Side-chain swaps in a minibinder against a Flavobacteriaceae histidine kinase

The target was a histidine kinase from Flavobacteriaceae, possibly a single domain of it.

Target sequence: MEKTKFYDEAINNFYRDKALNSYPISSMDIFVQHFSRVCKNLEDIKNLSGLAQKEKWQTDFLFKNEIMDNEHTVVVTDSNLTIVYASQNMFKMNGYMPSEVVGKNPKMFQGKGTCKETTKQVSNAIKRHQPFEVVLLNYRKDGTRYNCWIKGTPIFDNKNRFVNFIAFEKEVA

Starting binder, 82 residues: FKEALRKLQEAFQKLMTLASQGKASSKALDKALKEFQKAVKKLKKVIKDSDDDDDDDFDEEMIKILEQLSKQVTDFFKKNKK

This is the structural model for those sequences.
């Protein structure tokens, strides 16, 4: 069911370009952006699958569905809540490149307007190694605010040790 | 995997640059398209040769996405040929 959505969207993008000129710049720009996005998504899916294998995760995540079908940004931390991976579609959501956030704490996205009660709820869930799902007021790199849906899940390895925390994120209205 | 993907992106960039110039010869575009298709085949082979027995369905899905992308590029240039 969900697996055909990505295929249909890609086909529709190509066939919407009906320019009769050989290679008009505007349709080529859209096509280049599409190609670049698909390549970045494939790289992230491969890297996340490799991380899961390296860390011996018990849980199998459907990264293709999360990143391509649902267009979720993925953030993975170690057990100390240091970011070890972020999907490249983060840049479109909040203006940060993954290289700017790896090595930092996800609190970096919060700011003065972020609800303290909600951040306390998230902190408590993380301390107890429990999943959470919230909407937080986050801040882009340029300082503008957006509402960020975040679904966080603790990850245990094949020896039942807490090894990572993963969050699926998107901007919401 | 990363090196094969990087070469694919390079081949695509060369192809699109030639197309954007508007004066590129049909032979130059055809050569660049063939280089792109070769890079796609290389990346597919790298994905298939991965000894990741844990996720054969995952590798198949990646190959399907890549095949659709390659078809989209090829069809774009066939459809827009003069």
């Amino acid at each position: 069911m969900e697996k055909t959505k990505f295929y249909d969207e890609a086909i529709n993008n190509f066939y919407r370009d009906k320019a009769l000129n050989s290679y008009p710049i505007s349709s080529m720009d859209i096509f280049v952006q599409h190609f670049s996005r698909v390549c970045k998504n494939l790289e992230d899916i491969k890297n996340l699958s490799g991380l899961a294998q390296k860390e011996k995760w018990q849980t199998d995540f459907l990264f293709k569905n999360e990143i391509m079908d649902n267009e979720h940004t993925v953030v993975v931390t170690d057990s100390n809540l240091t970011i070890v991976y972020a999907s490249q579609n983060m840049f479109k959501m909040n203006g940060y490149m993954p290289s700017e956030v790896v090595g930092k704490n996800p609190k970096m996205f919060q700011g003065k307007g972020t609800c303290k009660e909600t951040t306390k709820q998230v902190s408590n869930a993380i301390k107890r190694h429990q999943p959470f799902e919230v909407v937080l007021l986050n801040y882009r790199k340029d300082g503008t605010r957006y509402n960020c849906w975040i679904k966080g899940t603790p990850i245990f390895d094949n020896k039942n040790r807490f090894v990572n925390f993963i969050a699926f994120e998107k901007e919401v209205a | 995997f990363k090196e094969a993907l990087r070469k694919l992106q390079e081949a695509f960039q060369k192809l699109m640059t030639l197309a954007s110039q508007g004066k590129a010869s049909s032979k130059a575009l055809d050569k660049a398209l063939k280089e792109f298709q070769k890079a796609v085949k290389k990346l597919k082979k790298v994905i298939k040769d991965s000894d990741d027995d844990d996720d054969d369905d995952f590798d198949e899905e990646m190959i399907k996405i890549l095949e659709q992308l390659s078809k989209q590029v090829t069809d774009f240039f066939k459809k827009n040929k003069k």

The site was mostly helical, running from target Met28, Phe31 and Phe35 past Leu42 and Lys46 to Lys64 and Met68. The binder covered it mainly with its first and third helices. All structures were predicted, and every binding outcome was computed from them rather than measured.

Round 1. Leu5→Asn with Leu69→Phe appeared highly unfavorable to predicted binding. Binder Leu5 had rested on target Cys39 and Glu43, and Leu69 on target Phe35 and Val38. No reliable pose emerged, perhaps because one swap removed hydrophobic surface while the other added bulk.

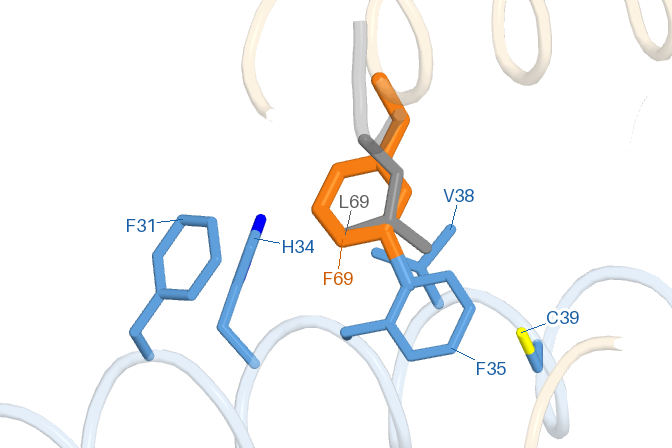
Leu69→Phe near target Phe35 and Val38, with the old side chain gray, the new one orange and target residues blue. In every panel, a dashed line is a polar contact in that particular model; the text follows the consensus of the predictions, so the two can differ.

Round 2. Leu5→Trp with Asn80→Gly sharply weakened predicted binding. The complex could not be placed with confidence. Tryptophan may have been too large beside target Cys39, though glycine also removed the side chain that had met target Tyr23.

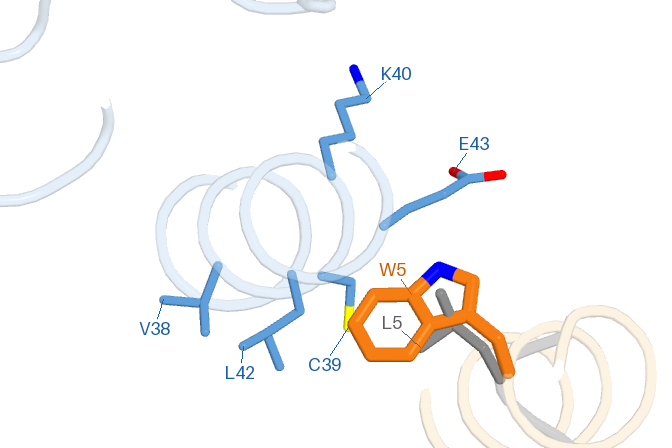
Leu5→Trp, overlaid on the earlier pose, near target Cys39 and Glu43.

Round 3. With Glu61→Gln, Leu69→Met and Gln72→Asn, the binder was predicted to underperform the running best by far. Binder Glu61 had touched target Lys64, and Gln72 had hydrogen-bonded to target His34, possibly beyond asparagine's shorter reach. Without a dependable pose, the cause stayed open.

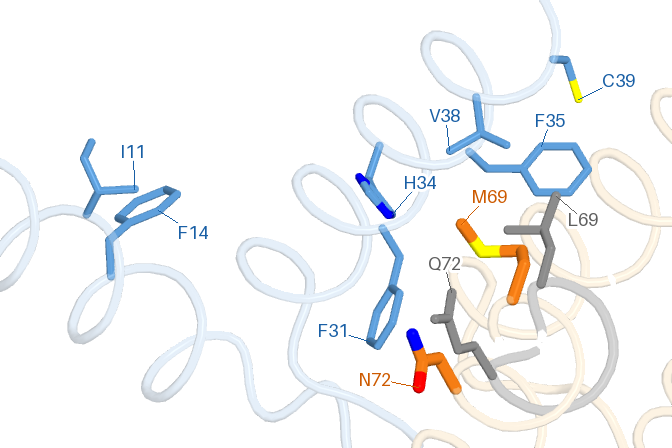
Leu69→Met and Gln72→Asn near target His34, Phe35 and Val38.

Round 4. Leu5→Asp with Lys79→Glu on the target: a large predicted impairment. No convincing pose formed. Binder Lys79 had made no lasting contact, so the likelier culprit was aspartate, which replaced a hydrophobic side chain with a negative charge beside target Glu43.

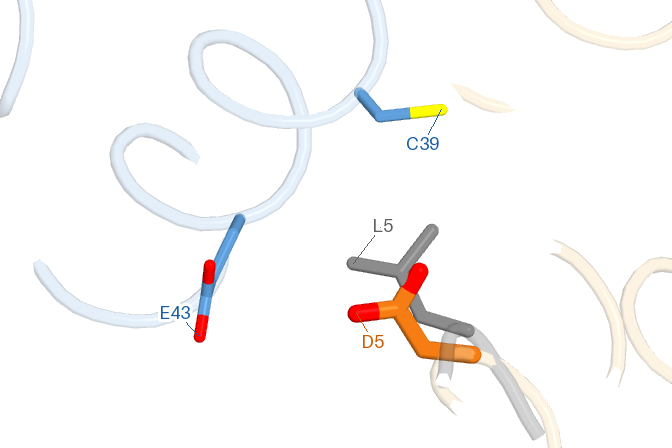
Leu5→Asp, overlaid on the earlier pose, near target Cys39 and Glu43.

Round 5. For the Asp54→Thr and Val73→Thr variant, predicted binding was far stronger than that of the running best. In the binder's loop, Thr54 grazed target Ser49 and Gln53, where aspartate had made no stable contact. In helix 3, Thr73 kept valine's contact with target Phe31 but lost Phe35. Trimming charge from the aspartate-rich loop may have helped, but the contacts did not explain so large a gain. Both swaps were carried forward.

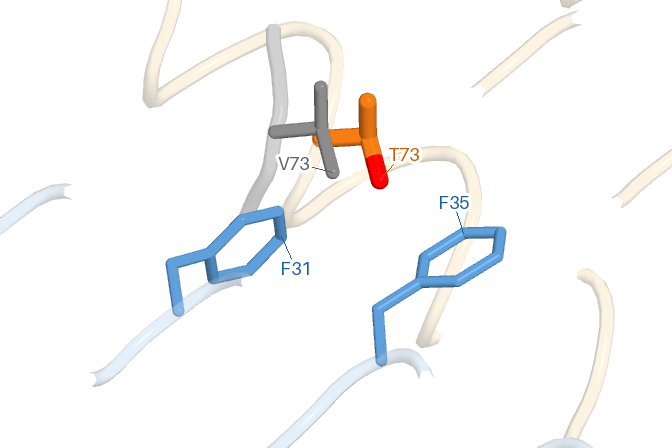
Val73→Thr beside target Phe31 and Phe35.

Round 6. The Ala19→Leu, Asp53→Glu and Phe58→Ala form performed better than the running best in prediction. Binder Asp53 had only brushed target Gln53, whereas the longer glutamate formed a salt bridge with target Lys46, a plausible source of the gain. Ala58 gave up phenylalanine's packing on target Ile45 and Ser49, and Leu19, like alanine, hardly reached target Met28. Binder Thr54 also settled against target Lys46, and Ser20 replaced Met16 against target Met28. All three swaps were kept.

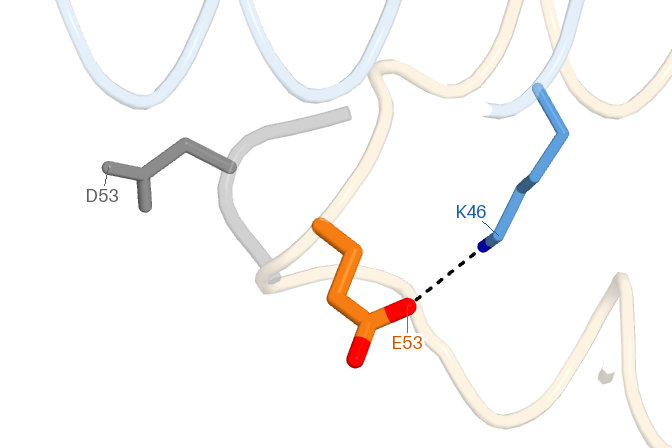
Asp53→Glu beside target Lys46, with the old binder overlaid on the new pose.

Round 7. Ser20→Ala, Met62→Arg and Gln72→Glu together seemed very unfavorable to predicted binding. The binder shifted, and these positions lost their respective contacts with target Met28, with Leu42, Ile45 and Lys46, and with Phe31 and His34. Arginine probably suited methionine's largely hydrophobic patch poorly, especially beside a positive lysine.

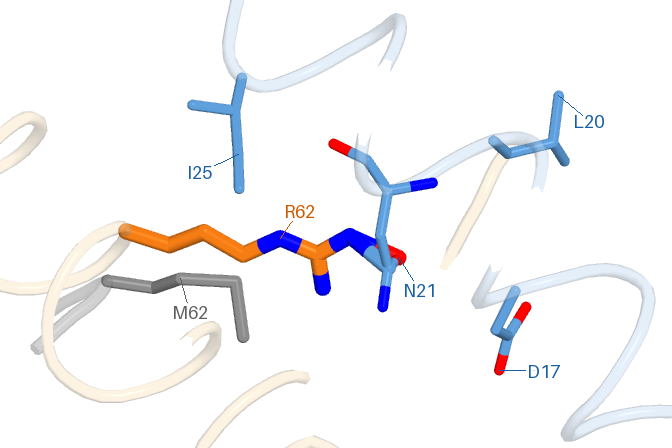
Met62→Arg near target Asp17, Leu20, Asn21 and Ile25, with the old binder overlaid on the new pose.

Round 8. Phe36→Met, Met62→Arg and Phe76→Leu greatly weakened computed binding. No trustworthy pose remained. Besides repeating the arginine, this variant removed the binder's aromatic rings from helix 2, against target Phe35, and helix 3, against target Met28 and Phe31. Any of these could have mattered.

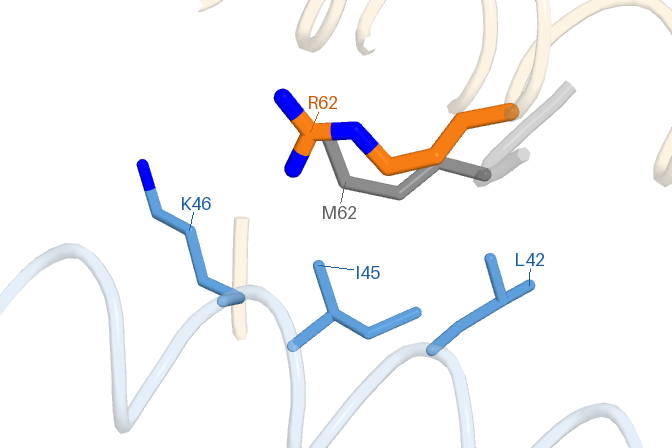
Met62→Arg near target Leu42, Ile45 and Lys46.

Round 9. Carrying Phe12→Met, Asp55→Glu and Met62→Ser, the binder fell far short of the running best in prediction. Binder Met12 still met target Phe31 and Phe35 but lost Val32, and little Ser62 only skimmed target Leu42, suggesting underfilled packing. Glu55 lost a backbone hydrogen bond to target Gln53 while staying near the like-charged target Asp60. The salt bridge also disappeared.

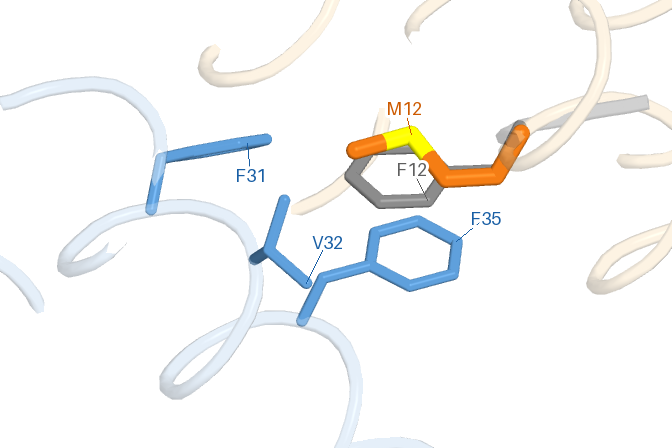
Phe12→Met beside target Phe31, Val32 and Phe35.

Round 10. Met62→Gln, Asp75→Asn and Lys79→Met on the target: a probable wash, by prediction. Binder Gln62, close to methionine in length, held target Leu42 and Lys46 but not Ile45. Binder positions 75 and 79 had no steady contact before or after. The Glu53 salt bridge vanished here too, suggesting it was not indispensable. The running best was unchanged.

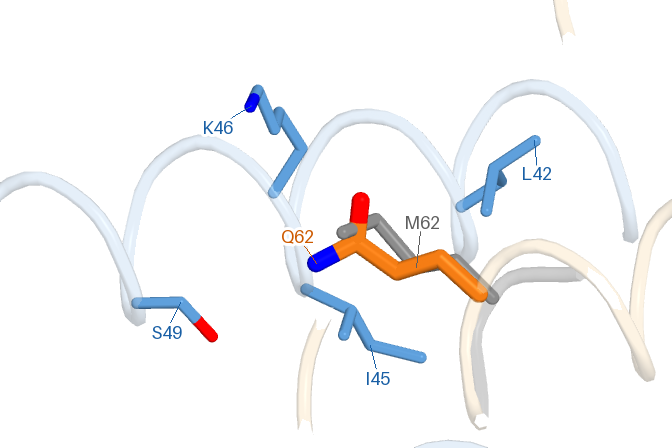
Met62→Gln near target Leu42, Ile45 and Lys46.

Round 11. The Leu19→Gly, Ala58→Arg and Glu61→Met variant had far weaker predicted binding than the running best. Its pose was unresolved. Glycine may have loosened helix 1, while the other swaps added positive charge and removed negative charge near target Lys64, which binder Glu61 had contacted.

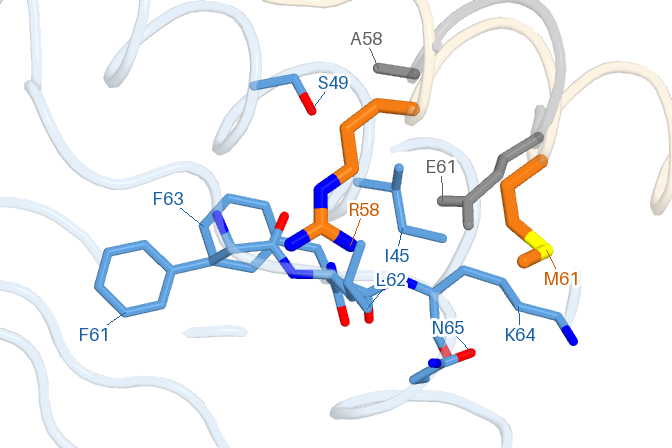
Ala58→Arg and Glu61→Met, overlaid on the earlier pose, near target Ile45, Ser49 and Lys64.

Round 12. The Phe12→Tyr, Met62→Ile and Phe76→Gln form was modelled as much worse than the running best. Binder Tyr12 traded packing on target Phe31 for a hydrogen bond to its backbone, Ile62 kept methionine's partners, and Gln76 lost target Met28. Binder Asp59 replaced Glu53 in the salt bridge to target Lys46. Adding polar groups to the hydrophobic patch around target Phe31 may have been costly.

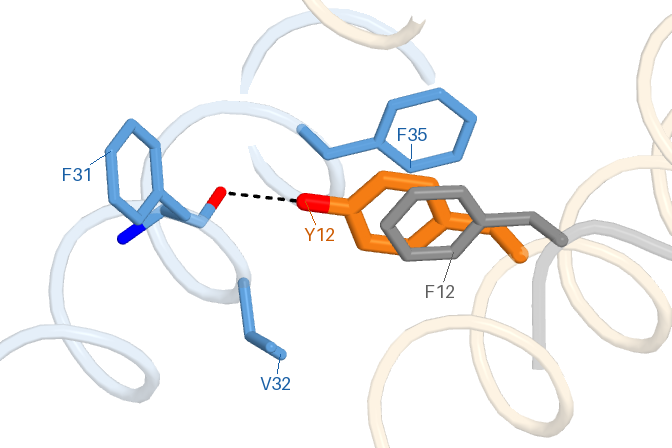
Phe12→Tyr beside target Phe31, Val32 and Phe35.

Round 13. Ile65→Lys with Lys79→Ile looked strongly unfavorable to predicted binding. Binder Ile65 had nestled against target Leu42, Lys64 and Met68. Lysine kept only Met68 and picked up Val38, probably paying to put a charge among hydrophobic residues. Binder Ile79 gained target Leu20, but the loop's Glu53 and Thr54 lost target Lys46.

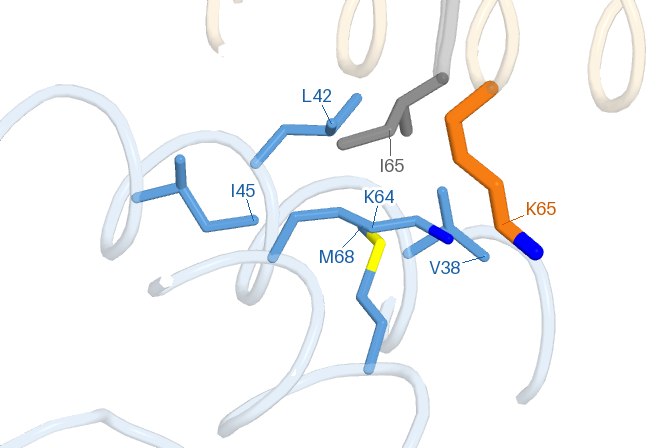
Ile65→Lys among target Val38, Leu42, Lys64 and Met68.

Round 14. Leu8→Phe, Glu53→Pro and Gln72→Asn severely weakened predicted binding. The model found no secure pose. Phenylalanine may have crowded target Phe35, proline could not pair with target Lys46, and asparagine again shortened the side chain that had reached target His34.

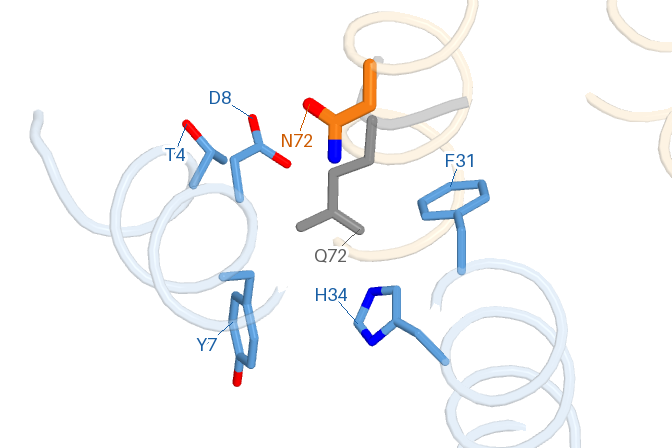
Gln72→Asn, overlaid on the earlier pose, near target Phe31 and His34.

Round 15. With Leu43→His and Met62→Leu, the binder was predicted to underperform the running best. Binder Leu62 retained target Leu42, Ile45 and Lys46, and His43 newly grazed target Leu42, so the contacts offered no clear explanation. Branching at position 62 may have fitted less well, or histidine may have disturbed the binder's own packing.

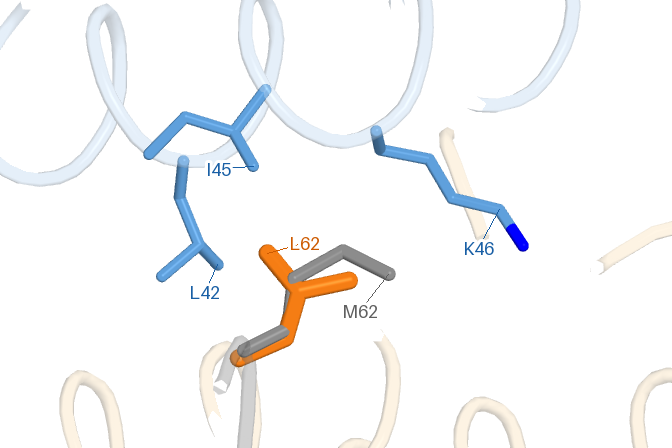
Met62→Leu beside target Leu42, Ile45 and Lys46.

Round 16. Asp55→Gln with Gln72→Arg on the target: a predicted impairment. Binder Gln55 shed the like-charge pairing with target Asp60 and hydrogen-bonded to target Gln53 and the Ser49 backbone. Arg72 kept target Phe31 and the hydrogen bond to His34. Binder Thr54, however, stopped packing on target Lys46 and Ser49, which may have outweighed the new bonds.

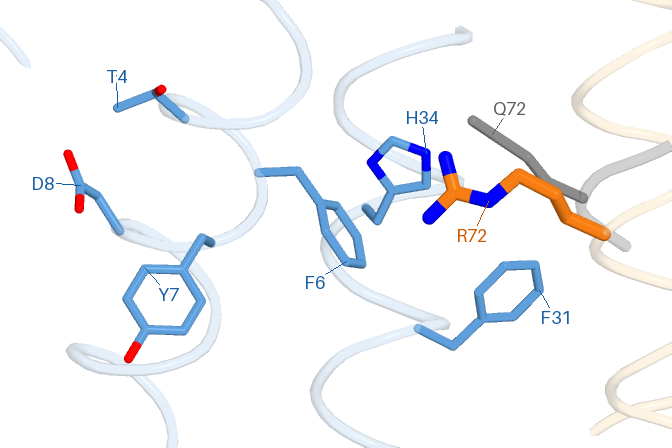
Gln72→Arg near target Phe31 and His34.

The overall best was the round 6 design, carrying Ala19→Leu, Asp53→Glu, Asp54→Thr, Phe58→Ala and Val73→Thr. It had a confidently modelled interface and far better predicted binding than the start.

Final sequence: FKEALRKLQEAFQKLMTLLSQGKASSKALDKALKEFQKAVKKLKKVIKDSDDETDDDADEEMIKILEQLSKQTTDFFKKNKK

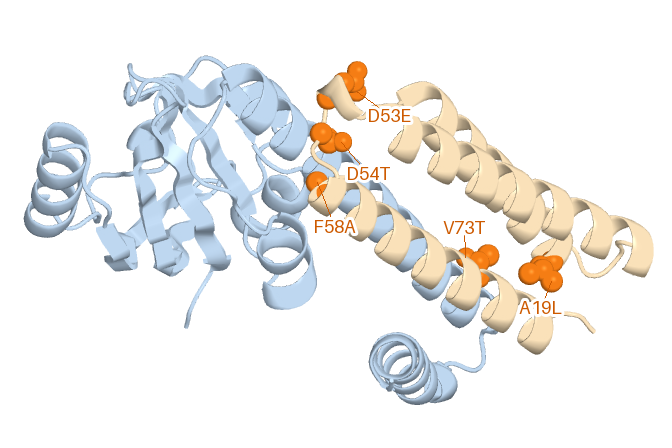
The final complex, with the target pale blue, the binder pale orange and side chains that differ from the start as orange spheres.

Since swaps always came in groups, single-position preferences remained inferences. The predictions favored a hydrophobic binder face: Phe12, Phe36 and Phe76 around target Met28, Phe31 and Phe35, leucines at 5, 8 and 69 along target Phe35 to Glu43, and Ile65 against target Leu42 and Met68. Binder position 62 seemed to need a long, unbranched, uncharged side chain, methionine or glutamine. Polar residues fitted at the margins, with binder Gln72 at target His34, Thr73 at Phe31, Glu61 at Lys64, and Glu53 and Thr54 at Lys46. The predictions argued against replacing binder Leu5 or Gln72 with the residues tried, putting positive charge at 62 or 65, or giving up the phenylalanines at 12 and 76.